Side chains at the interface of a minibinder and a plasmid stabilization protein

The surface covered by the binder was a largely hydrophobic set of strands, with the neighbouring loops, helices and C-terminal tail, on a plasmid stabilization protein from Mycobacteriaceae. The 90-residue minibinder met it with its first two helices and a long N-terminal loop. Every structure here was a computed model, and every binding outcome a prediction rather than a measurement.

Target sequence: MALAFHPEAAQRWTSLCSSTQPYERAVREAVAAVLRRLDSDPQRHRVGAIQFTTTPTVWAQTVAVDEGADWVIIWTVDNATEIRILRIEPAPSL

Starting binder sequence: NTQWNRPFDDSGEPPFEDRSDAYILLFLMLYRISQLPKKMSADQIIDKLLENFGDKLSDKDLEKIIKLIKETNGDLSIENIEKFGKALAQ

Computed backbone of the complex, before any changes:
């Protein structure tokens, strides 16, 4: 199953992939690990994620990045099998 | 992995848009606060809400969440966070 991206998430992912800044490259690697997991095992997408019972239901996973803000990937599942990546962005500060 | 950029058409998908994103980030913040080793007070949680979302949520939504945080005395159990989400979705 291929991941589908909201246009803003796709733009963010493209920017991370093209960045030469060490921090953003570390973010890219952390986010890529989540995306790889979602792409390879979509039926277990919930593992490591927080579910929110919005309309539609969404899931979120944070990734820790050593030298900056943590990031979050937010997704939903359409028609039981398609994972739609909604956002890739810095997590709220605590 | 730049190959992961298959776009989807979000026309006609209204509940999904900017408002939903702000709510999800809010609930993620609340969940992460609940997992901290040191418990935050209701007032401290409200301070973080305003810091992160004061410009991103309506005054009506902020008032709803502040009221709920106070009513639960800052108890950010998963059950309470879900109740907050349902209250905002109305």
């Amino acid at each position: 199953m291929a991941l589908a991206f909201h246009p803003e998430a796709a733009q963010r992912w493209t920017s991370l992939c093209s960045s030469t800044q060490p921090y953003e490259r570390a973010v890219r690697e952390a986010v890529a690990a989540v995306l790889r997991r979602l792409d390879s095992d979509p039926q277990r997408h919930r593992v490591g994620a927080i579910q929110f019972t919005t309309t539609p239901t969404v899931w979120a996973q944070t990734v820790a990045v050593d030298e900056g803000a943590d990031w979050v990937i937010i997704w939903t599942v359409d028609n039981a099998t398609e994972i739609r990546i909604l956002r890739i962005e810095p997590a709220p500060s605590l | 992995n730049t190959q992961w950029n298959r776009p989807f058409d979000d026309s006609g998908e209204p509940p999904f848009e900017d408002r939903s994103d702000a709510y999800i980030l809010l609930f993620l913040m609340l969940y992460r606060i609940s997992q901290l080793p040191k418990k935050m007070s209701a007032d401290q949680i409200i301070d973080k809400l305003l810091e992160n979302f004061g410009d991103k949520l309506s005054d009506k939504d902020l008032e709803k969440i502040i009221k709920l945080i106070k009513e639960t005395n800052g108890d950010l159990s998963i059950e309470n966070i879900e109740k907050f989400g349902k209250a905002l979705a109305q």

Each round applied mutations to the baseline, meaning the best binder so far, and compared the result with it.

Round 1 made p.Ile33Val in helix 1, where isoleucine rested against target Leu94. Predicted affinity showed no real departure from the baseline. The shorter valine only grazed Leu94, suggesting that this contact contributed little. Isoleucine stayed.

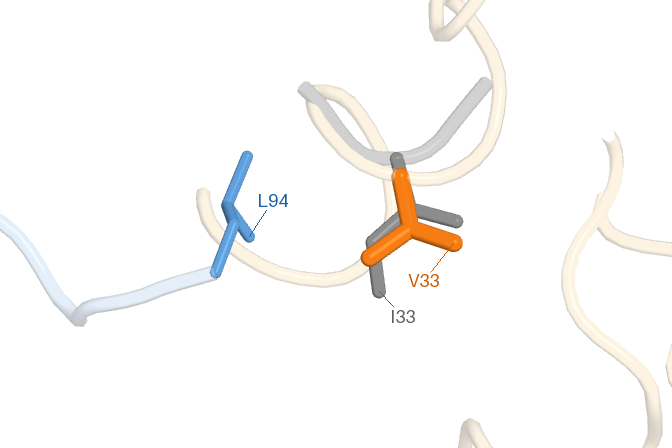
The p.Ile33Val site beside target Leu94, with the old side chain gray, the new one orange and the target residue blue. Each close-up shows one of several predicted models, with close polar atoms joined by dashes; the text counts only contacts that most of the models share.

Round 2 combined p.Asn1Gln and p.Lys86Tyr. The backbone of binder Asn1 had hydrogen-bonded to target Trp13, while binder Lys86, in helix 4, had no lasting target contact. The variant was predicted to bind about as avidly as the baseline. Gln1 merely brushed target Trp13 and Cys17, and Tyr86 found no steady partner. Neither mutation was kept.

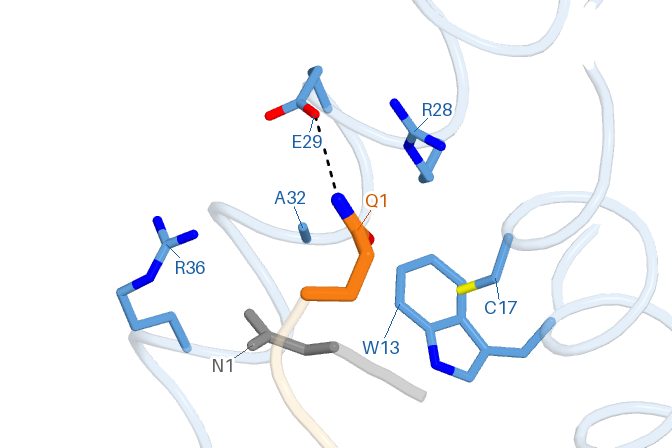
The p.Asn1Gln site, with target residues including Trp13 and Cys17.

Round 3 tested p.Asn1Gln alone, again replacing the residue bonded to target Trp13. The variant was expected to bind about as tightly as the baseline. The hydrogen bond gave way to a glancing contact, so the tip of the loop seemed unimportant. The starting design remained the baseline.

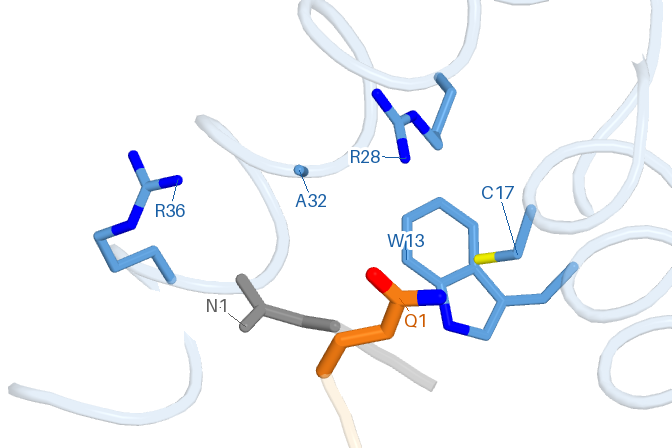
The p.Asn1Gln site, with target Trp13, Cys17, Arg28, Ala32 and Arg36.

Round 4 paired p.Trp4Ile with p.Asp21Ala. In the binder's loop, Trp4 had lain against target Leu3, Phe5, Trp13, Ala32, Leu35, Arg36 and Asp39. In helix 1, Asp21 had formed a salt bridge with target Arg87. Modelled binding moved sharply upward, and the pair became part of the baseline. Ile4 retained only target Phe5 and Trp13, and Ala21 still touched Arg87, against which binder Phe16 gained packing and a backbone hydrogen bond. Removing the tryptophan may have let the loop settle, or removing the acid may have spared the cost of burying a charge. Neither mutation was tested alone, so neither could take the credit.

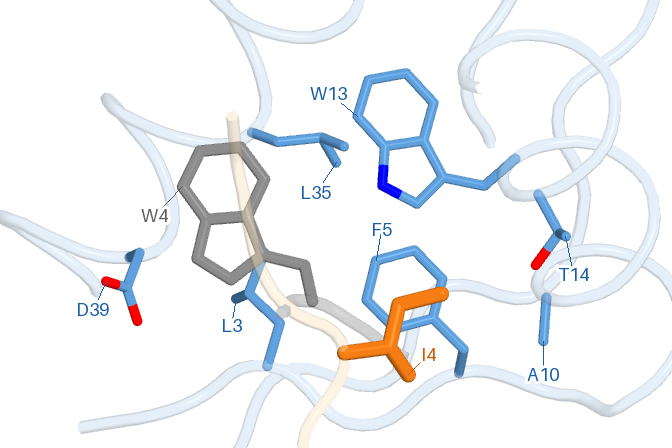
The p.Trp4Ile site, with target residues including Leu3, Phe5, Trp13 and Leu35.

Round 5 made p.Ile33Trp, replacing the isoleucine beside target Leu94. Predicted binding trailed that of the baseline, and the mutation was dropped. Tryptophan kept the Leu94 contact and hydrogen-bonded to the backbone of target Ser93, but binder Leu25 parted from target Pro92. Since valine had been tolerated, the likely problem was bulk displacing the target's tail.

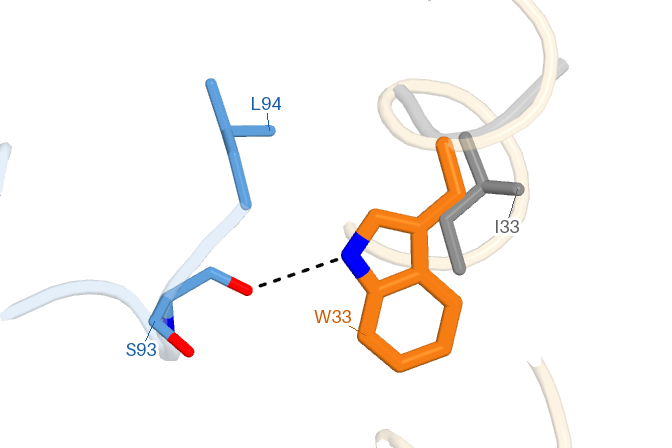
The p.Ile33Trp site, with target Ser93 and Leu94.

Round 6 changed helix 1 by p.Met29Phe, where methionine leaned on target Pro92. What followed was a predicted impairment of binding. The ring reached both Pro92 and Leu94 of the target, so the contacts did not explain the loss. The flexible methionine, which stayed, perhaps fitted the tail more easily.

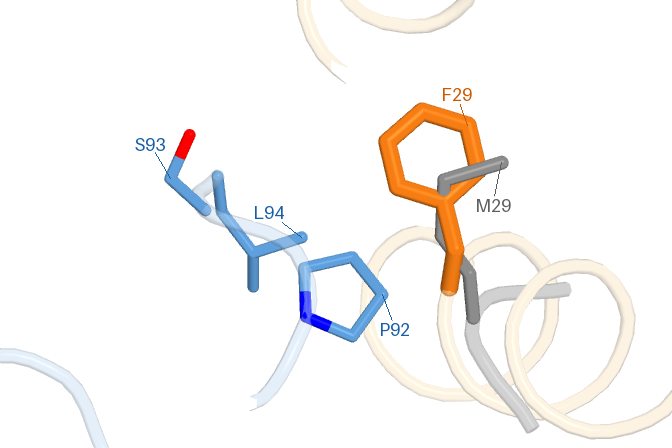
The p.Met29Phe site, with target Pro92, Ser93 and Leu94.

Round 7 made p.Phe16Ile in the loop. Phenylalanine had contacted target His6, Leu86 and Arg87, with its backbone hydrogen-bonded to His6 and Arg87. Predicted affinity declined from the baseline. Isoleucine touched target Pro56 and Leu86 and made neither bond, suggesting that a branched side chain could not seat the loop as the flat ring did. Phenylalanine stayed.

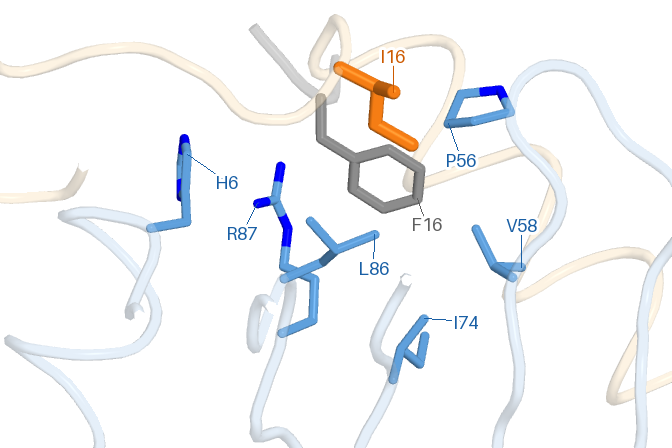
The p.Phe16Ile site, with target residues including His6, Pro56, Leu86 and Arg87.

Round 8 introduced p.Asn52Thr in helix 2. Asparagine had rested on target Pro92 and hydrogen-bonded to the backbone and side chain of target Ser93. The variant was predicted to bind less avidly and was set aside. Threonine kept only the Pro92 contact, while binder Lys48 lost its bond to target Leu94 and binder Phe53 left Pro92. Asparagine's longer amide probably helped position the whole tail.

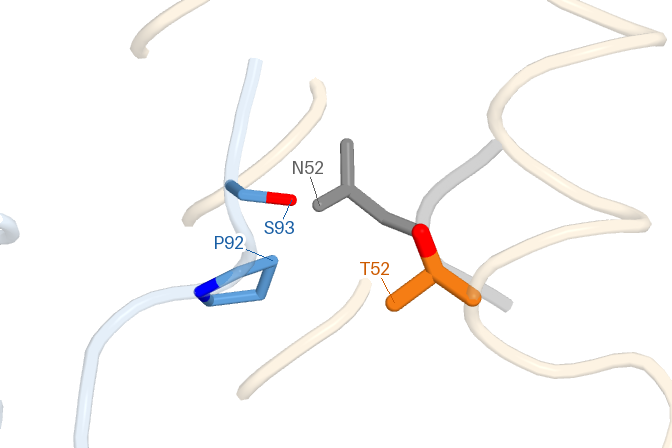
The p.Asn52Thr site, with target Pro92 and Ser93.

Round 9 reversed a loop charge with p.Asp9Arg, where aspartate had no consistent partner. The variant was expected to bind about as tightly as the baseline. In a shifted pose, arginine touched target Ala4, paired backbones with target Phe5 and formed a salt bridge with target Glu82. These additions brought no evident benefit, and the mutation was not kept.

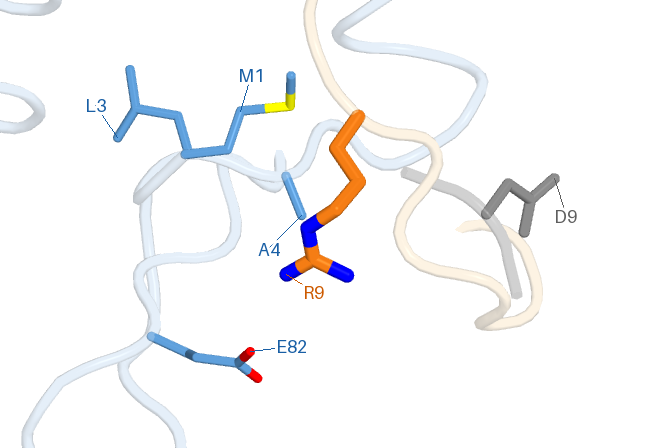
The p.Asp9Arg site, with the old binder laid onto the new pose beside target Met1, Leu3, Ala4 and Glu82.

Round 10 made p.Glu17Ser, at a loop residue that only skimmed target Arg87. Modelled binding moved upward, and serine joined the baseline. It hardly touched Arg87 either, but the pose shifted: binder Phe16 gained target Val58 and Ile74, and binder Glu13 no longer lay near the like-charged target Asp78. The benefit was probably indirect, arising from a better-seated aromatic neighbour and less repulsion.

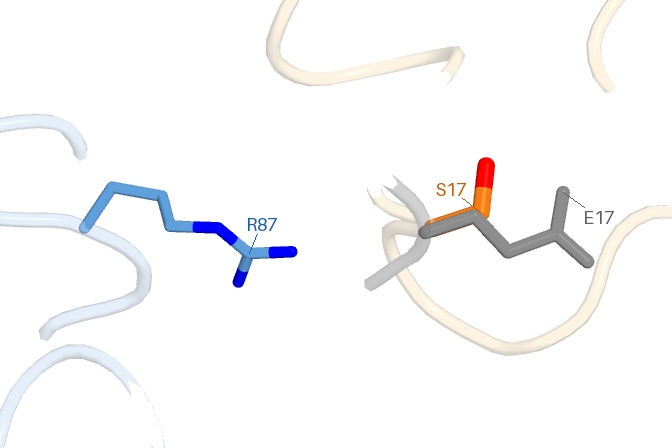
The p.Glu17Ser site, with target Arg87.

Round 11 tested p.Phe53Leu in helix 2, where the ring lay against target Pro92. Predicted binding fell short of the baseline's. Leucine made no stable target contact. Aromatic faces pack well against proline rings, and the smaller side chain apparently could not substitute, so phenylalanine stayed.

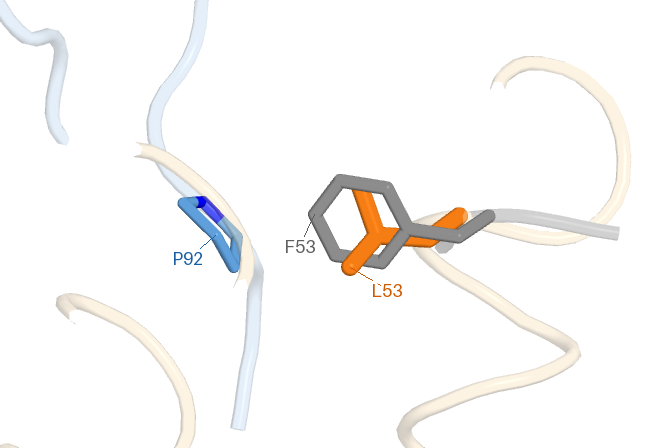
The p.Phe53Leu site, with target Pro92.

Round 12 combined p.Phe16Leu and p.Ser17Asp. Binder Phe16 had sat among target Val58, Ile74, Leu86 and Arg87, with Ser17 just brushing the arginine. The computed consequence was impaired binding, and both were discarded. The pose shifted, leaving Leu16 with Ile74 and its backbone bond to Arg87, while Asp17 gained nothing. Losing the ring was a plausible cause, as in round 7, but the restored negative charge could also have contributed.

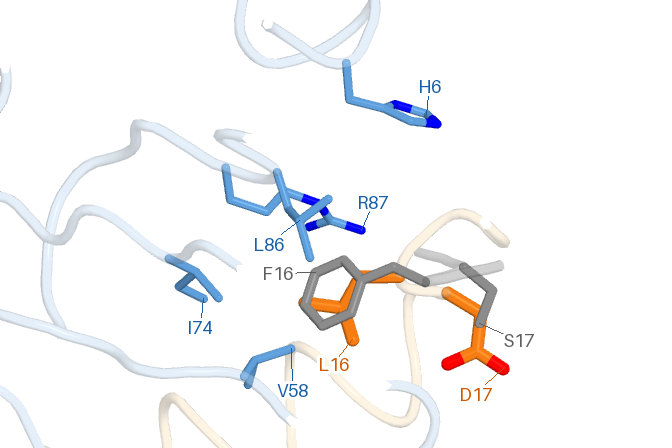
The p.Phe16Leu and p.Ser17Asp sites, with target His6, Val58, Ile74, Leu86 and Arg87.

Round 13 made p.Phe8Leu, at a loop residue that by then rested on target Thr54. Predicted affinity declined, and phenylalanine stayed. In an altered pose, leucine lay against target His6 and Arg84, and binder Phe16 lost target Val58 and Ile74. The ring at position 8 seemed to hold the loop in place, and new salt bridges elsewhere did not compensate.

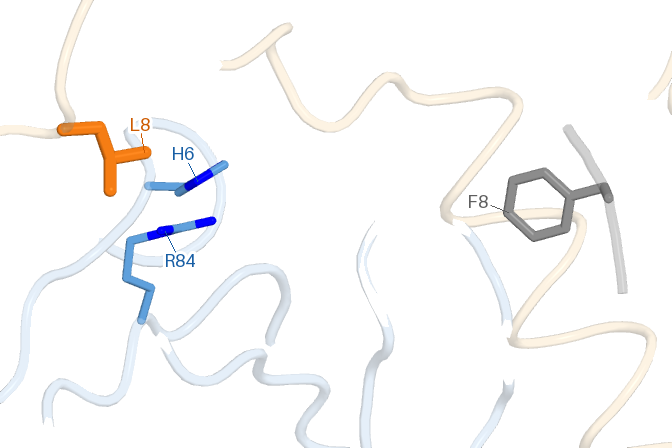
The p.Phe8Leu site, with the old binder laid onto the new pose beside target His6 and Arg84.

Round 14 paired p.Met29Arg with p.Glu51Gln. The methionine had touched target Pro92, and the glutamate, in helix 2, had hydrogen-bonded to target Ser93. The variant was predicted to bind far less avidly and was rejected. Arg29 bridged to target Asp70 and engaged the tail, but Gln51 lost contact. As the pose shifted, binder Ala21 left target Arg87 and binder Ile24 left target Val58. A charge at a hydrophobic position may have dislodged helix 1, although the two mutations were not separated.

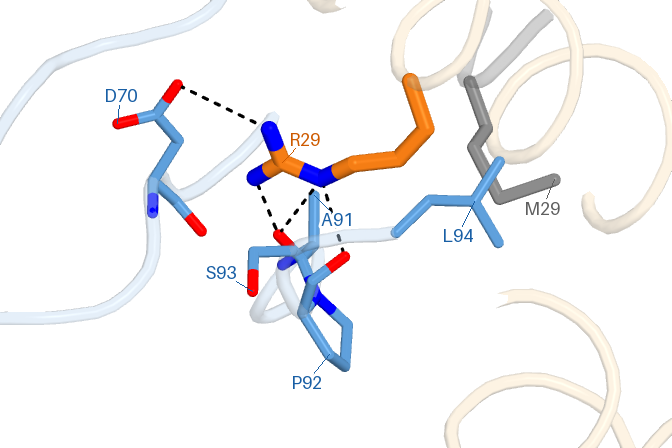
The p.Met29Arg site, with target Asp70, Ala91, Pro92, Ser93 and Leu94.

Round 15 introduced p.Arg32Ser in helix 1, where arginine formed a salt bridge with target Asp70 and touched target Leu94. The variant was expected to bind about as tightly as the baseline. Serine lost the bridge and scarcely reached Leu94. Salt bridges open to water often contribute little, which may have applied here. Arginine stayed.

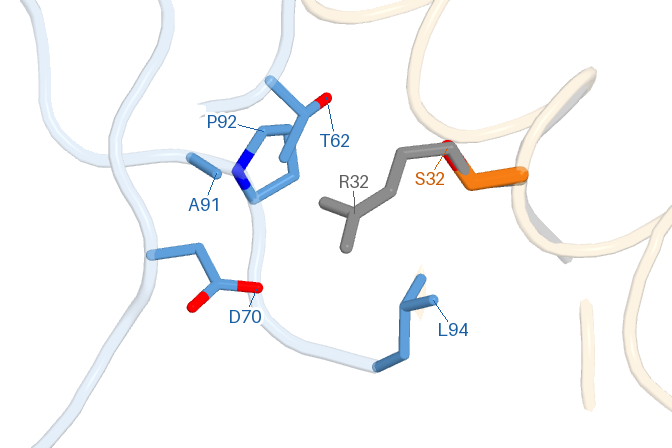
The p.Arg32Ser site, with target residues including Asp70 and Leu94.

Round 16 made p.Leu28Ile, at a helix 1 residue resting on target Val72. Modelled binding moved downward, so leucine stayed. Isoleucine still met Val72, but binder Tyr31 lost target Ile50. Branching closer to the backbone probably disturbed the fit of the helix, despite the unchanged side-chain size.

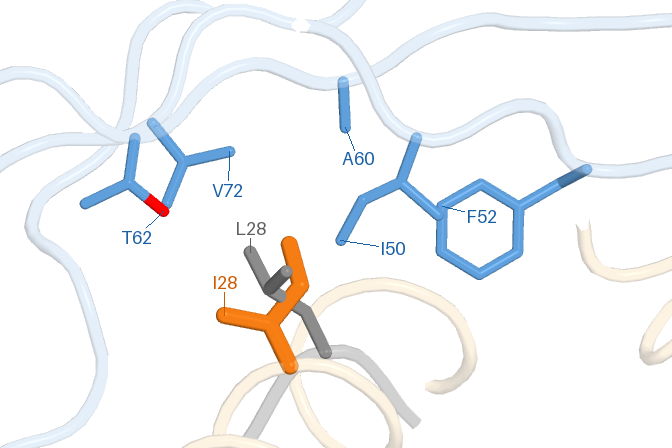
The p.Leu28Ile site, with target residues including Ile50, Phe52 and Val72.

Round 17 tested p.Arg6Leu in the loop, where the arginine's backbone hydrogen-bonded to target Thr53. Predicted binding surpassed that of the baseline, and leucine was carried forward. It settled against target Phe52, while binder Asn5 bonded to target Thr53 and binder Phe8 paired backbones with target Thr55. A hydrophobic anchor likely helped the loop lie along this edge of the target.

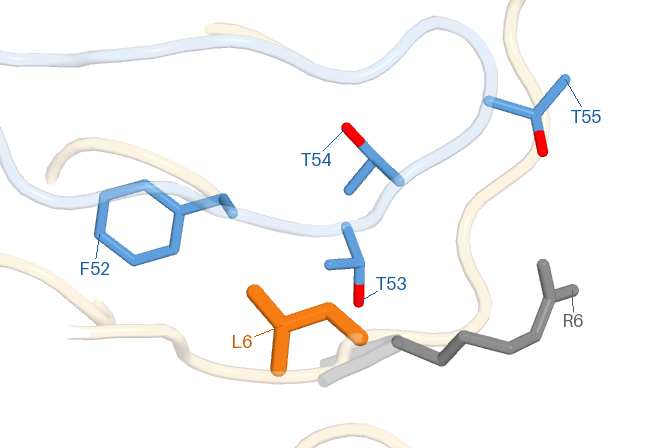
The p.Arg6Leu site, with target Phe52, Thr53, Thr54 and Thr55.

Round 18 combined p.Asp9His and p.Ile24Ala. The aspartate had touched target Thr55, and the isoleucine, in helix 1, had nestled among target Phe52, Val58 and Ile74. A predicted impairment followed, and neither was kept. His9 maintained the Thr55 contact, whereas Ala24 hardly reached Phe52 and Ile74. Lost hydrophobic packing was the likelier cause, though it was not isolated.

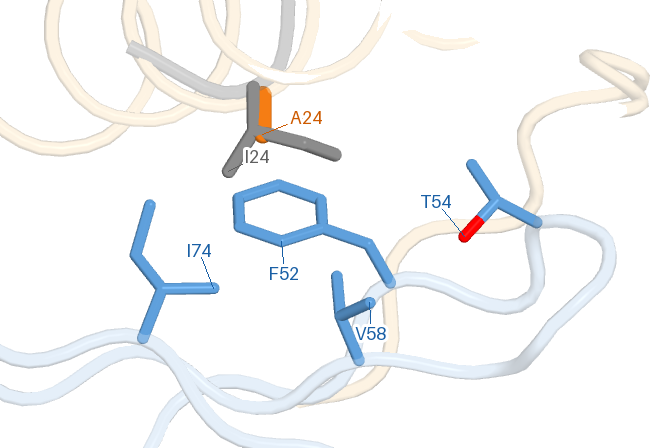
The p.Ile24Ala site, with target Phe52, Thr54, Val58 and Ile74.

Round 19 made p.Arg32Leu, replacing an arginine that touched target Thr62 and Leu94 and bridged to target Asp70. Predicted affinity stayed near the baseline, which was retained. Leucine kept only Leu94, supporting the inference that the salt bridge was dispensable. Bonds from binder Glu51 and Asn52 to the side chain of target Ser93 also disappeared without apparent cost.

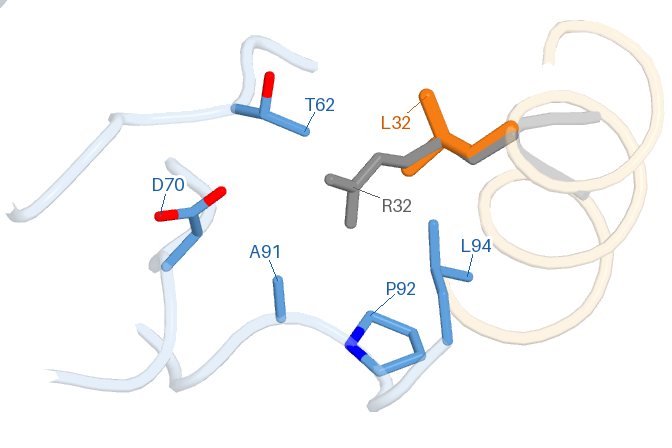
The p.Arg32Leu site, with target residues including Thr62, Asp70 and Leu94.

The best design overall came from round 17. It carried p.Trp4Ile, p.Arg6Leu, p.Glu17Ser and p.Asp21Ala, and its predicted binding was far better than that of the start.

Final binder sequence: NTQINLPFDDSGEPPFSDRSAAYILLFLMLYRISQLPKKMSADQIIDKLLENFGDKLSDKDLEKIIKLIKETNGDLSIENIEKFGKALAQ

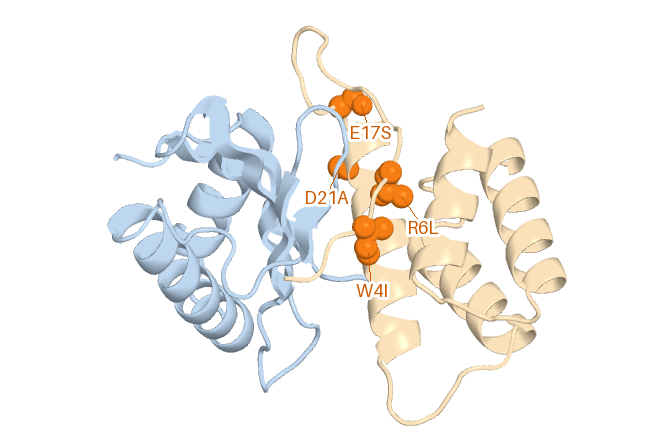
The whole final complex, with the target pale blue, the binder pale orange and the side chains that differ from the start as orange spheres.

In this confidently modelled interface, the beginning of the binder's loop had left target Phe5 and Trp13 and ran along target Ile50 to Thr55, held by backbone hydrogen bonds. There the predictions favored hydrophobic binder residues: Leu6 against target Phe52 and Phe8 against target Thr54. Further along, they favored an aromatic Phe16 among target Val58, Ile74, Leu86 and Arg87, with a small, neutral Ser17 beside it. Binder Ile4, on target Ile50 and Phe52, and binder Ala21, on target Arg87, were supported only as a pair.

In helix 1, the predictions favored Leu28 over target Val72 and, less certainly, a large aliphatic side chain at position 24. For the target's tail, they favored binder Met29 and Phe53 around Pro92, with the amide of binder Asn52 bonded to the Ser93 backbone. Binder positions 1 and 32 tolerated the replacements tried. The predictions argued against trading the rings at binder positions 8, 16 and 53 for aliphatic side chains, against bulky rings at 29 and 33, and possibly against a charge at 29. Overall, they favored well-fitted hydrophobic packing and backbone hydrogen bonds over additional salt bridges.